# Designing a nanobody against a DUF7668 domain-containing protein

The target, a DUF7668 domain-containing protein: MLIALDQTVAEKIESAIRSIENELVNENYEKVVALTKDSRLTAKDVETALKNYSGKVTVAPGRVFDILEAIEISNFNPKAWAIDYDLWIDGKRSDLTLSLTVSFVGDETISSINNLHIL

The starting nanobody, numbered sequentially rather than by an antibody scheme: QVQLQESGGGLVQPGGSLRLSCSASGSTFSIDSMGWYRQALGKQRELVANIHSDGGIYYIDSVKGRFTISRDNAKNMVYLQMNSLKPEDTAVYFCNAERLSDRRGEPNLDYWGQGTQVTVSS

All structures and binding changes here are computed predictions, not measurements.

## Round 1: aspartate 54 to tyrosine, asparagine 108 to aspartate

Is a nanobody mutated from aspartate 54 to tyrosine and asparagine 108 to aspartate predicted to bind more tightly than its parent, the starting design?

No, far less tightly. In the parent, Asp54 in CDR2 hydrogen-bonds to the backbone of target Gly62, while Asn108 in CDR3 only grazes target Trp88 and Arg93. The variant cannot be placed reliably. A bulky ring may not fit beside that backbone, but either mutation could be responsible.

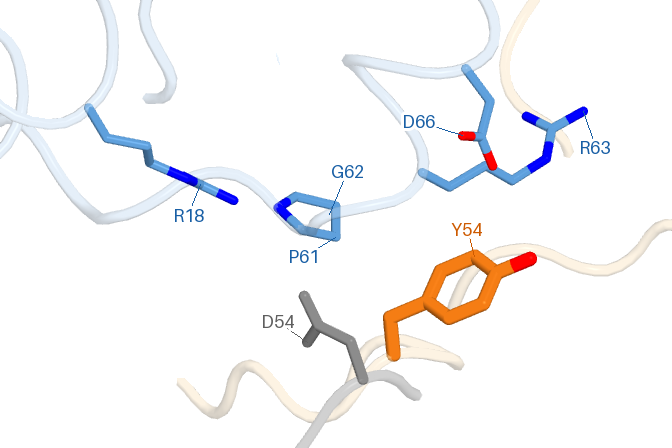
Aspartate 54 to tyrosine near target Pro61, Gly62 and Arg63, with the old side chain gray, the new one orange and target residues blue. Here and below, any dashes link polar atoms that lie close in one sampled model; the discussion ignores those that don't recur across predictions.

## Round 2: histidine 52 to leucine, asparagine 108 to threonine

Does changing histidine 52 to leucine and asparagine 108 to threonine improve predicted binding, or is it a liability?

It's a liability. The parent's His52, in CDR2, hydrogen-bonds to the backbone of target Val59 and rests against Pro61. Leucine's side chain cannot make that bond, which may matter, though the variant's position is uncertain and the other mutation may contribute.

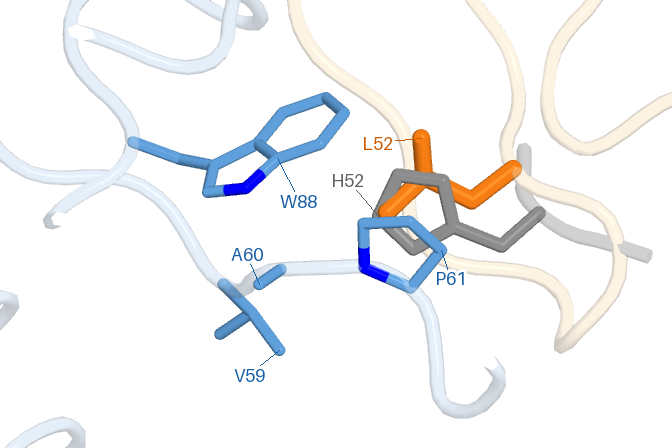
Histidine 52 to leucine near target Val59, Ala60, Pro61 and Trp88.

## Round 3: aspartate 32 to serine

Is the aspartate 32 to serine variant expected to keep, gain or lose binding?

It is likely to lose a great deal. Asp32, in CDR1, lies against target Arg63 and forms a salt bridge with it. Serine is shorter and uncharged, which plausibly explains why no convincing complex emerges.

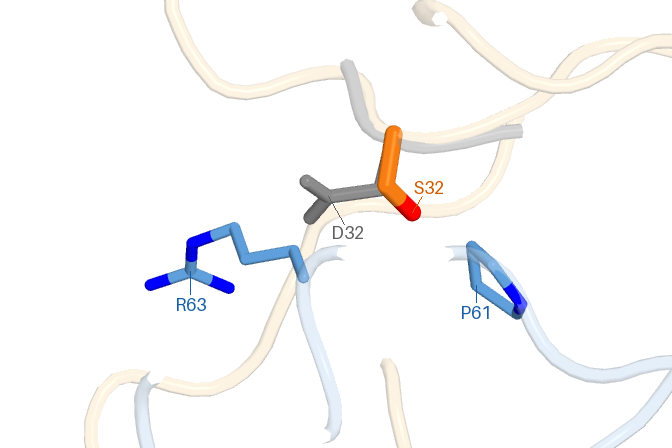
Aspartate 32 to serine, overlaid on the parent's pose, with target Pro61 and Arg63.

## Round 4: leucine 100 to tyrosine

Does mutating leucine 100 to tyrosine give tighter modelled binding than the parent's?

No, much weaker. Leu100, in CDR3, nestles among target Pro61, Arg63, Val64 and Trp88, and its backbone hydrogen-bonds to Arg63. The variant has no dependable placement; tyrosine may be too large or polar for this mostly hydrophobic patch.

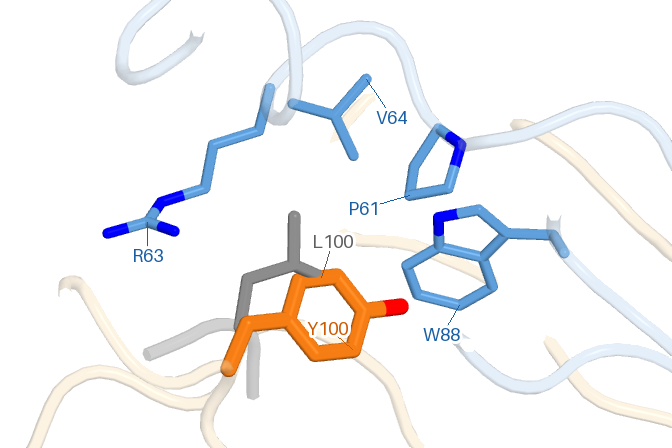
Leucine 100 to tyrosine among target Pro61, Arg63, Val64 and Trp88.

## Round 5: aspartate 32 to asparagine

Is aspartate 32 to asparagine predicted to help binding, or to be a liability?

It's a severe liability, leaving the binding geometry unresolved. Asparagine keeps roughly aspartate's shape but cannot form the salt bridge to target Arg63, suggesting that charge is what counts here.

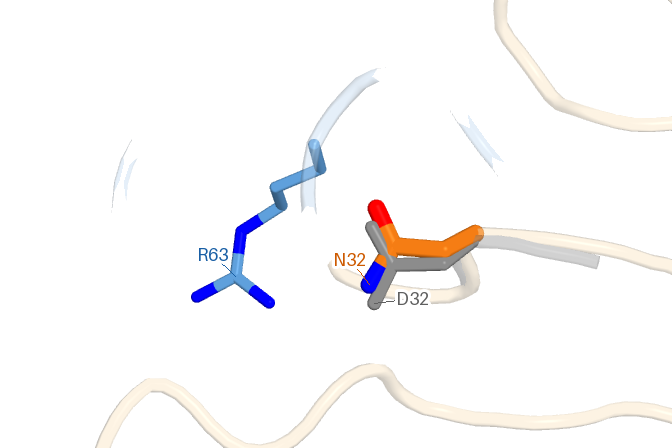
Aspartate 32 to asparagine, overlaid on the parent's pose, with target Arg63.

## Round 6: serine 101 to threonine, asparagine 108 to aspartate

Should we expect serine 101 to threonine with asparagine 108 to aspartate to keep, gain or lose binding?

It is likely to gain, and this variant becomes the parent. Both CDR3 positions only skim the target beforehand. Now Thr101 hydrogen-bonds to target Arg93 through backbone and side chain, and Asp108 forms a salt bridge with the same arginine.

Among other shifts, binder Asn50 gains a hydrogen bond to the backbone of target Gly91, while binder Tyr37 loses its bond to target Asp90. Engaging Arg93 probably drives the gain, though neither mutation can take sole credit. Asp108's presence here also makes Tyr54 the likelier problem in round 1.

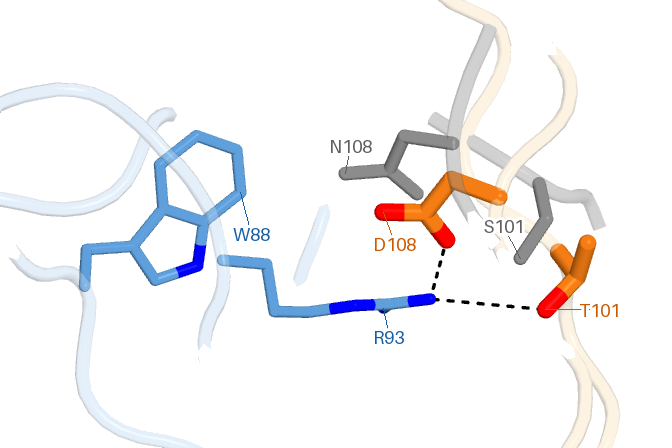
Serine 101 to threonine and asparagine 108 to aspartate beside target Trp88 and Arg93.

## Round 7: aspartate 54 to serine

Is the aspartate 54 to serine variant predicted to bind more tightly than the new parent?

No, far less tightly. The parent's Asp54 touches target Pro61 and hydrogen-bonds to the Gly62 backbone. Serine yields no trustworthy arrangement, perhaps because its short hydroxyl side chain replaces a carboxylate poorly.

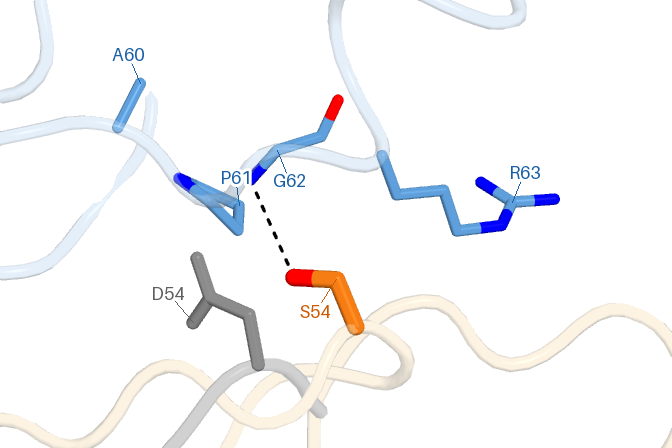
Aspartate 54 to serine near target Pro61, Gly62 and Arg63.

## Round 8: tyrosine 58 to histidine, leucine 100 to tyrosine

Does pairing tyrosine 58 to histidine with leucine 100 to tyrosine improve computed binding, or is it a liability?

It's a liability. In CDR2, His58 keeps tyrosine's contacts with target Asp90 and Gly91 and adds a hydrogen bond to the Asp90 backbone, but leaves Thr58. Binder Tyr100 stays against target Trp88 and trades Arg93 for Pro61. Binder Leu47 now touches target Lys92, but binder Asp110 loses its salt bridge to that lysine. The losses may outweigh the gains, and round 4 casts suspicion on Tyr100.

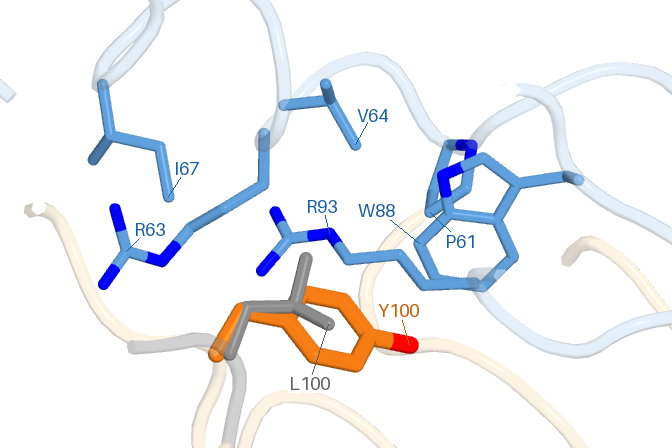
Leucine 100 to tyrosine with target Pro61, Trp88 and Arg93.

## Round 9: aspartate 32 to threonine

Would the aspartate 32 to threonine variant be expected to keep, gain or lose binding?

It is likely to lose heavily, and it finds no clear position on the target. Like serine and asparagine, threonine is polar but neutral, so the missing salt bridge to target Arg63 is again the probable cause.

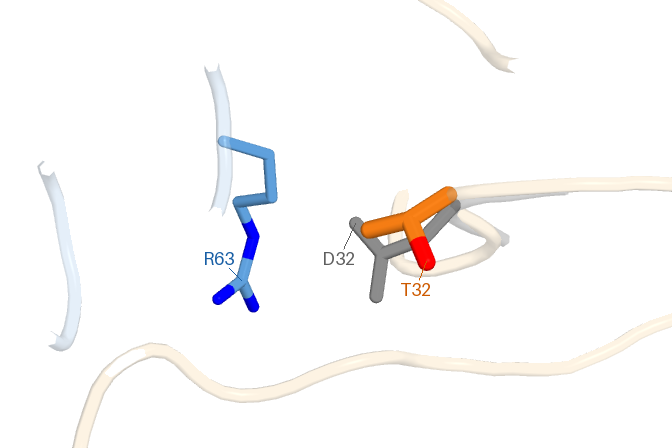
Aspartate 32 to threonine, overlaid on the parent's pose, with target Arg63.

## Round 10: aspartate 54 to alanine

Does aspartate 54 to alanine tighten predicted binding relative to the parent?

No, it weakens it sharply, and the complex becomes uncertain. Alanine's methyl group cannot hydrogen-bond to the backbone of target Gly62. Since serine also fares badly, the position seems to need aspartate's reach or charge.

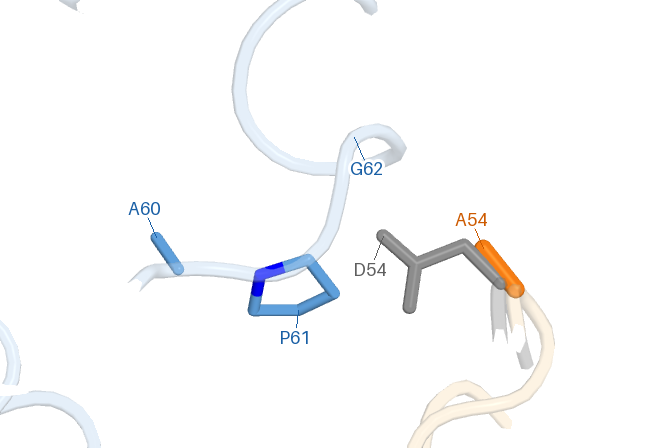
Aspartate 54 to alanine, overlaid on the parent's pose, with target Ala60, Pro61 and Gly62.

## Round 11: threonine 101 to serine, aspartate 108 to proline

Do threonine 101 to serine and aspartate 108 to proline improve modelled binding, or are they a liability?

They are a major liability. Both parent residues hold target Arg93, and the variant cannot be positioned with confidence. Serine merely restores the starting residue, whereas proline removes the charge and may distort CDR3, but their effects are not separated.

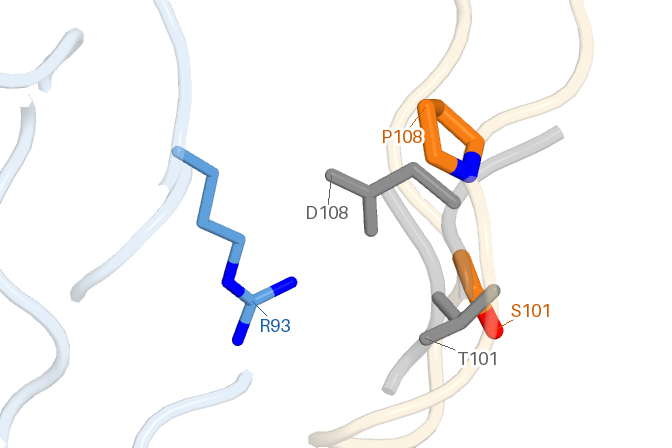
Threonine 101 to serine and aspartate 108 to proline beside target Arg93.

## Round 12: asparagine 50 to glutamine

Is the asparagine 50 to glutamine variant likely to keep, gain or lose binding?

A large gain is predicted, and it becomes the parent. Gln50, in CDR2, retains the hydrogen bond to the backbone of target Gly91 and now also presses against that residue. Framework Tyr37 recovers its bond to the backbone of target Asp90. Binder His52 exchanges contact with target Trp88 for Ala60, and binder Asp54 shifts its packing from target Pro61 to Gly62. Glutamine's extra methylene may let the nanobody sit more comfortably while keeping the same amide chemistry.

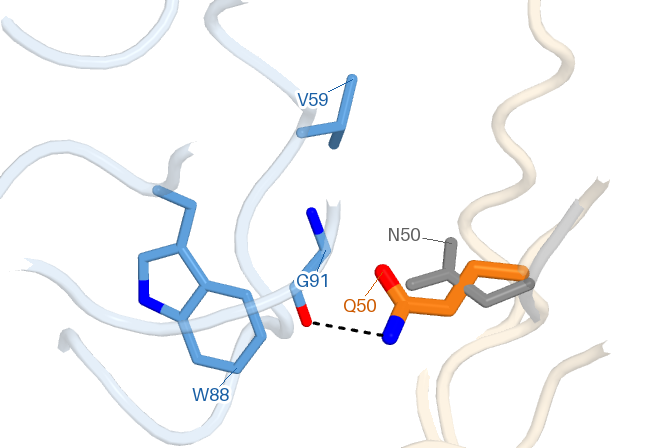
Asparagine 50 to glutamine, with the old binder overlaid on the new pose, near target Val59, Trp88 and Gly91.

## Round 13: histidine 52 to arginine, arginine 104 to tyrosine

With histidine 52 to arginine and arginine 104 to tyrosine, is the nanobody expected to bind more tightly than its parent?

No, far less tightly. Arg52 keeps the hydrogen bond to target Val59 and the contact with Pro61, but lacks histidine's packing against Val59 and Ala60. In CDR3, Tyr104 only leans on target Glu69, where arginine makes a salt bridge. Binder Asp54 also loses a salt bridge to target Arg18. Looser packing and lost charge pairs could both contribute.

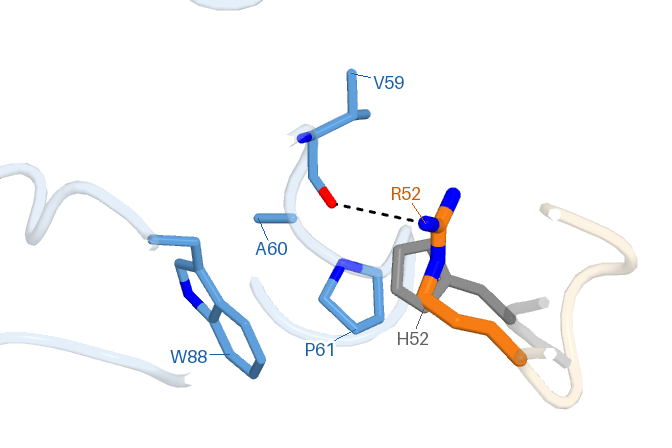
Histidine 52 to arginine near target Val59, Ala60, Pro61 and Trp88.

## Round 14: leucine 100 to isoleucine, aspartate 108 to tyrosine

Is leucine 100 to isoleucine with aspartate 108 to tyrosine an improvement in predicted binding, or a liability?

It's a serious liability. Ile100 keeps target Trp88 and picks up Pro61, but lacks leucine's contacts with Arg63 and Val64. Binder Tyr108 rests on target Lys92 instead of pairing with Arg93, and binder Thr101 loses its backbone bond to that arginine. Either isoleucine's different branching or the loosened hold on Arg93 could explain the drop.

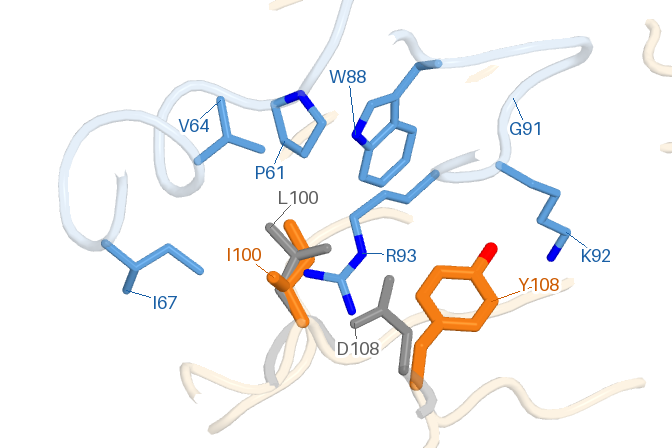
Leucine 100 to isoleucine and aspartate 108 to tyrosine with target Pro61, Trp88, Lys92 and Arg93.

## Round 15: aspartate 32 to asparagine, leucine 100 to alanine

Should a variant combining aspartate 32 to asparagine and leucine 100 to alanine keep, gain or lose binding?

A steep loss is expected. Binder Asn32 touches target Pro61 instead of bridging to Arg63, and binder Ala100 makes no lasting contact where leucine meets target Arg63, Val64 and Trp88. Asn32 alone is damaging in round 5, so alanine's share is unclear, although it probably leaves the hydrophobic patch underfilled.

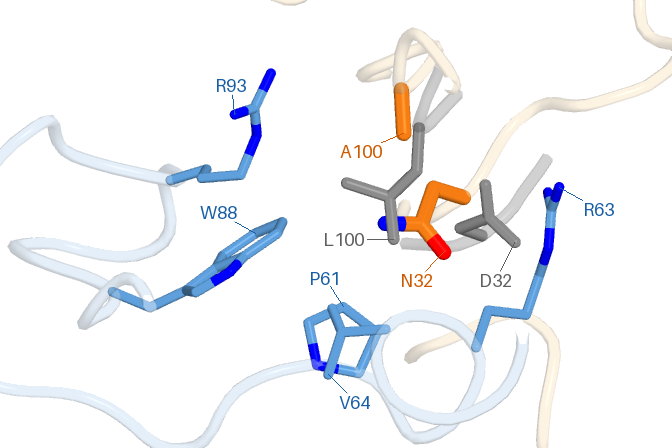
Leucine 100 to alanine and aspartate 32 to asparagine with target Pro61, Arg63, Val64 and Trp88.

## Round 16: glycine 56 to isoleucine, arginine 99 to lysine

Do glycine 56 to isoleucine and arginine 99 to lysine give tighter computed binding than the parent's?

Yes, tighter, and both are carried forward. Gly56, in CDR2, has no consistent target contact, whereas Ile56 lies against target Val59. Position 99, in CDR3, makes no stable contact as either residue. The new hydrophobic contact is the likelier cause, though it is not tested alone. The gain comes despite losses that include binder Asp54's salt bridge to target Arg18 and binder Tyr58's contact with target Val25.

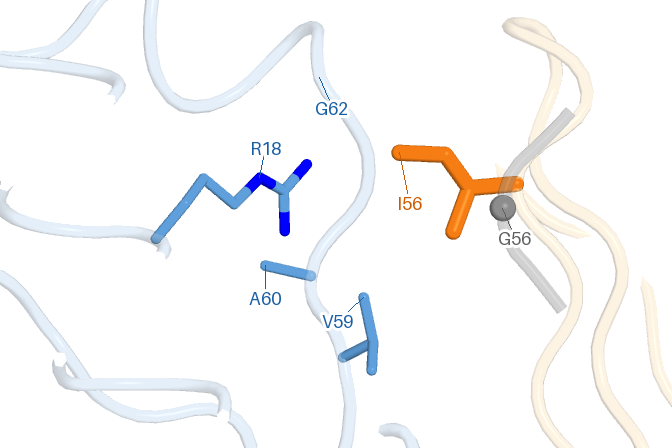
Glycine 56 to isoleucine near target Arg18, Val59, Ala60 and Gly62.

## Round 17: tyrosine 58 to lysine, leucine 100 to glycine

Do tyrosine 58 to lysine and leucine 100 to glycine improve predicted binding, or are they a liability?

They are a large liability. In the parent, Tyr58 covers target Thr58 and Val59, while Leu100 meets target Trp88 and Arg93 and bonds to Arg63 through its backbone. No reliable complex emerges, possibly because both mutations remove hydrophobic bulk and glycine also loosens the loop.

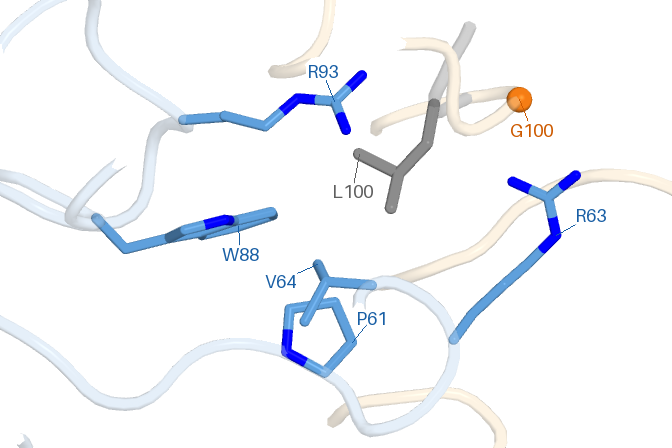
Leucine 100 to glycine, overlaid on the parent's pose, with target Arg63, Trp88 and Arg93.

## What does this target want from a binder?

The best design overall comes from round 16: QVQLQESGGGLVQPGGSLRLSCSASGSTFSIDSMGWYRQALGKQRELVAQIHSDGIIYYIDSVKGRFTISRDNAKNMVYLQMNSLKPEDTAVYFCNAEKLTDRRGEPDLDYWGQGTQVTVSS

It carries asparagine 50 to glutamine, glycine 56 to isoleucine, arginine 99 to lysine, serine 101 to threonine and asparagine 108 to aspartate. Its interface is confidently modelled, and its predicted binding is far better than the starting design's.

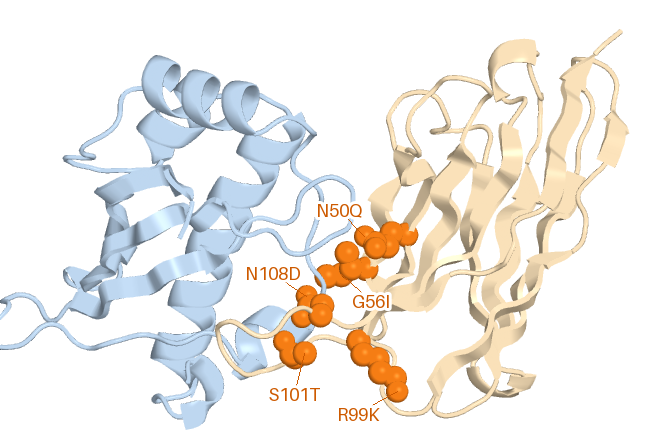
The final complex, with the target pale blue, the binder pale orange and side chains that differ from the start as orange spheres.

The predictions favor acidic side chains opposite the target's basic ones: binder Asp32, Asp108 and Asp110 pair with target Arg63, Arg93 and Lys92 respectively, and binder Thr101 adds a backbone bond to Arg93. They also favor polar side chains that reach the target's backbone, with binder Tyr37, Gln50, His52 and Asp54 bonding to target Asp90, Gly91, Val59 and Gly62 in turn. Hydrophobic packing completes the fit, with binder Leu100 against target Trp88, and binder Ile56 and Tyr58 around target Val59.

The predictions argue against neutral replacements for binder Asp32 or Asp54, and against tyrosine at 100. Other replacements for Leu100, and changes to His52, Tyr58, Arg104 or Asp108, also look risky, though that evidence comes only from paired mutations.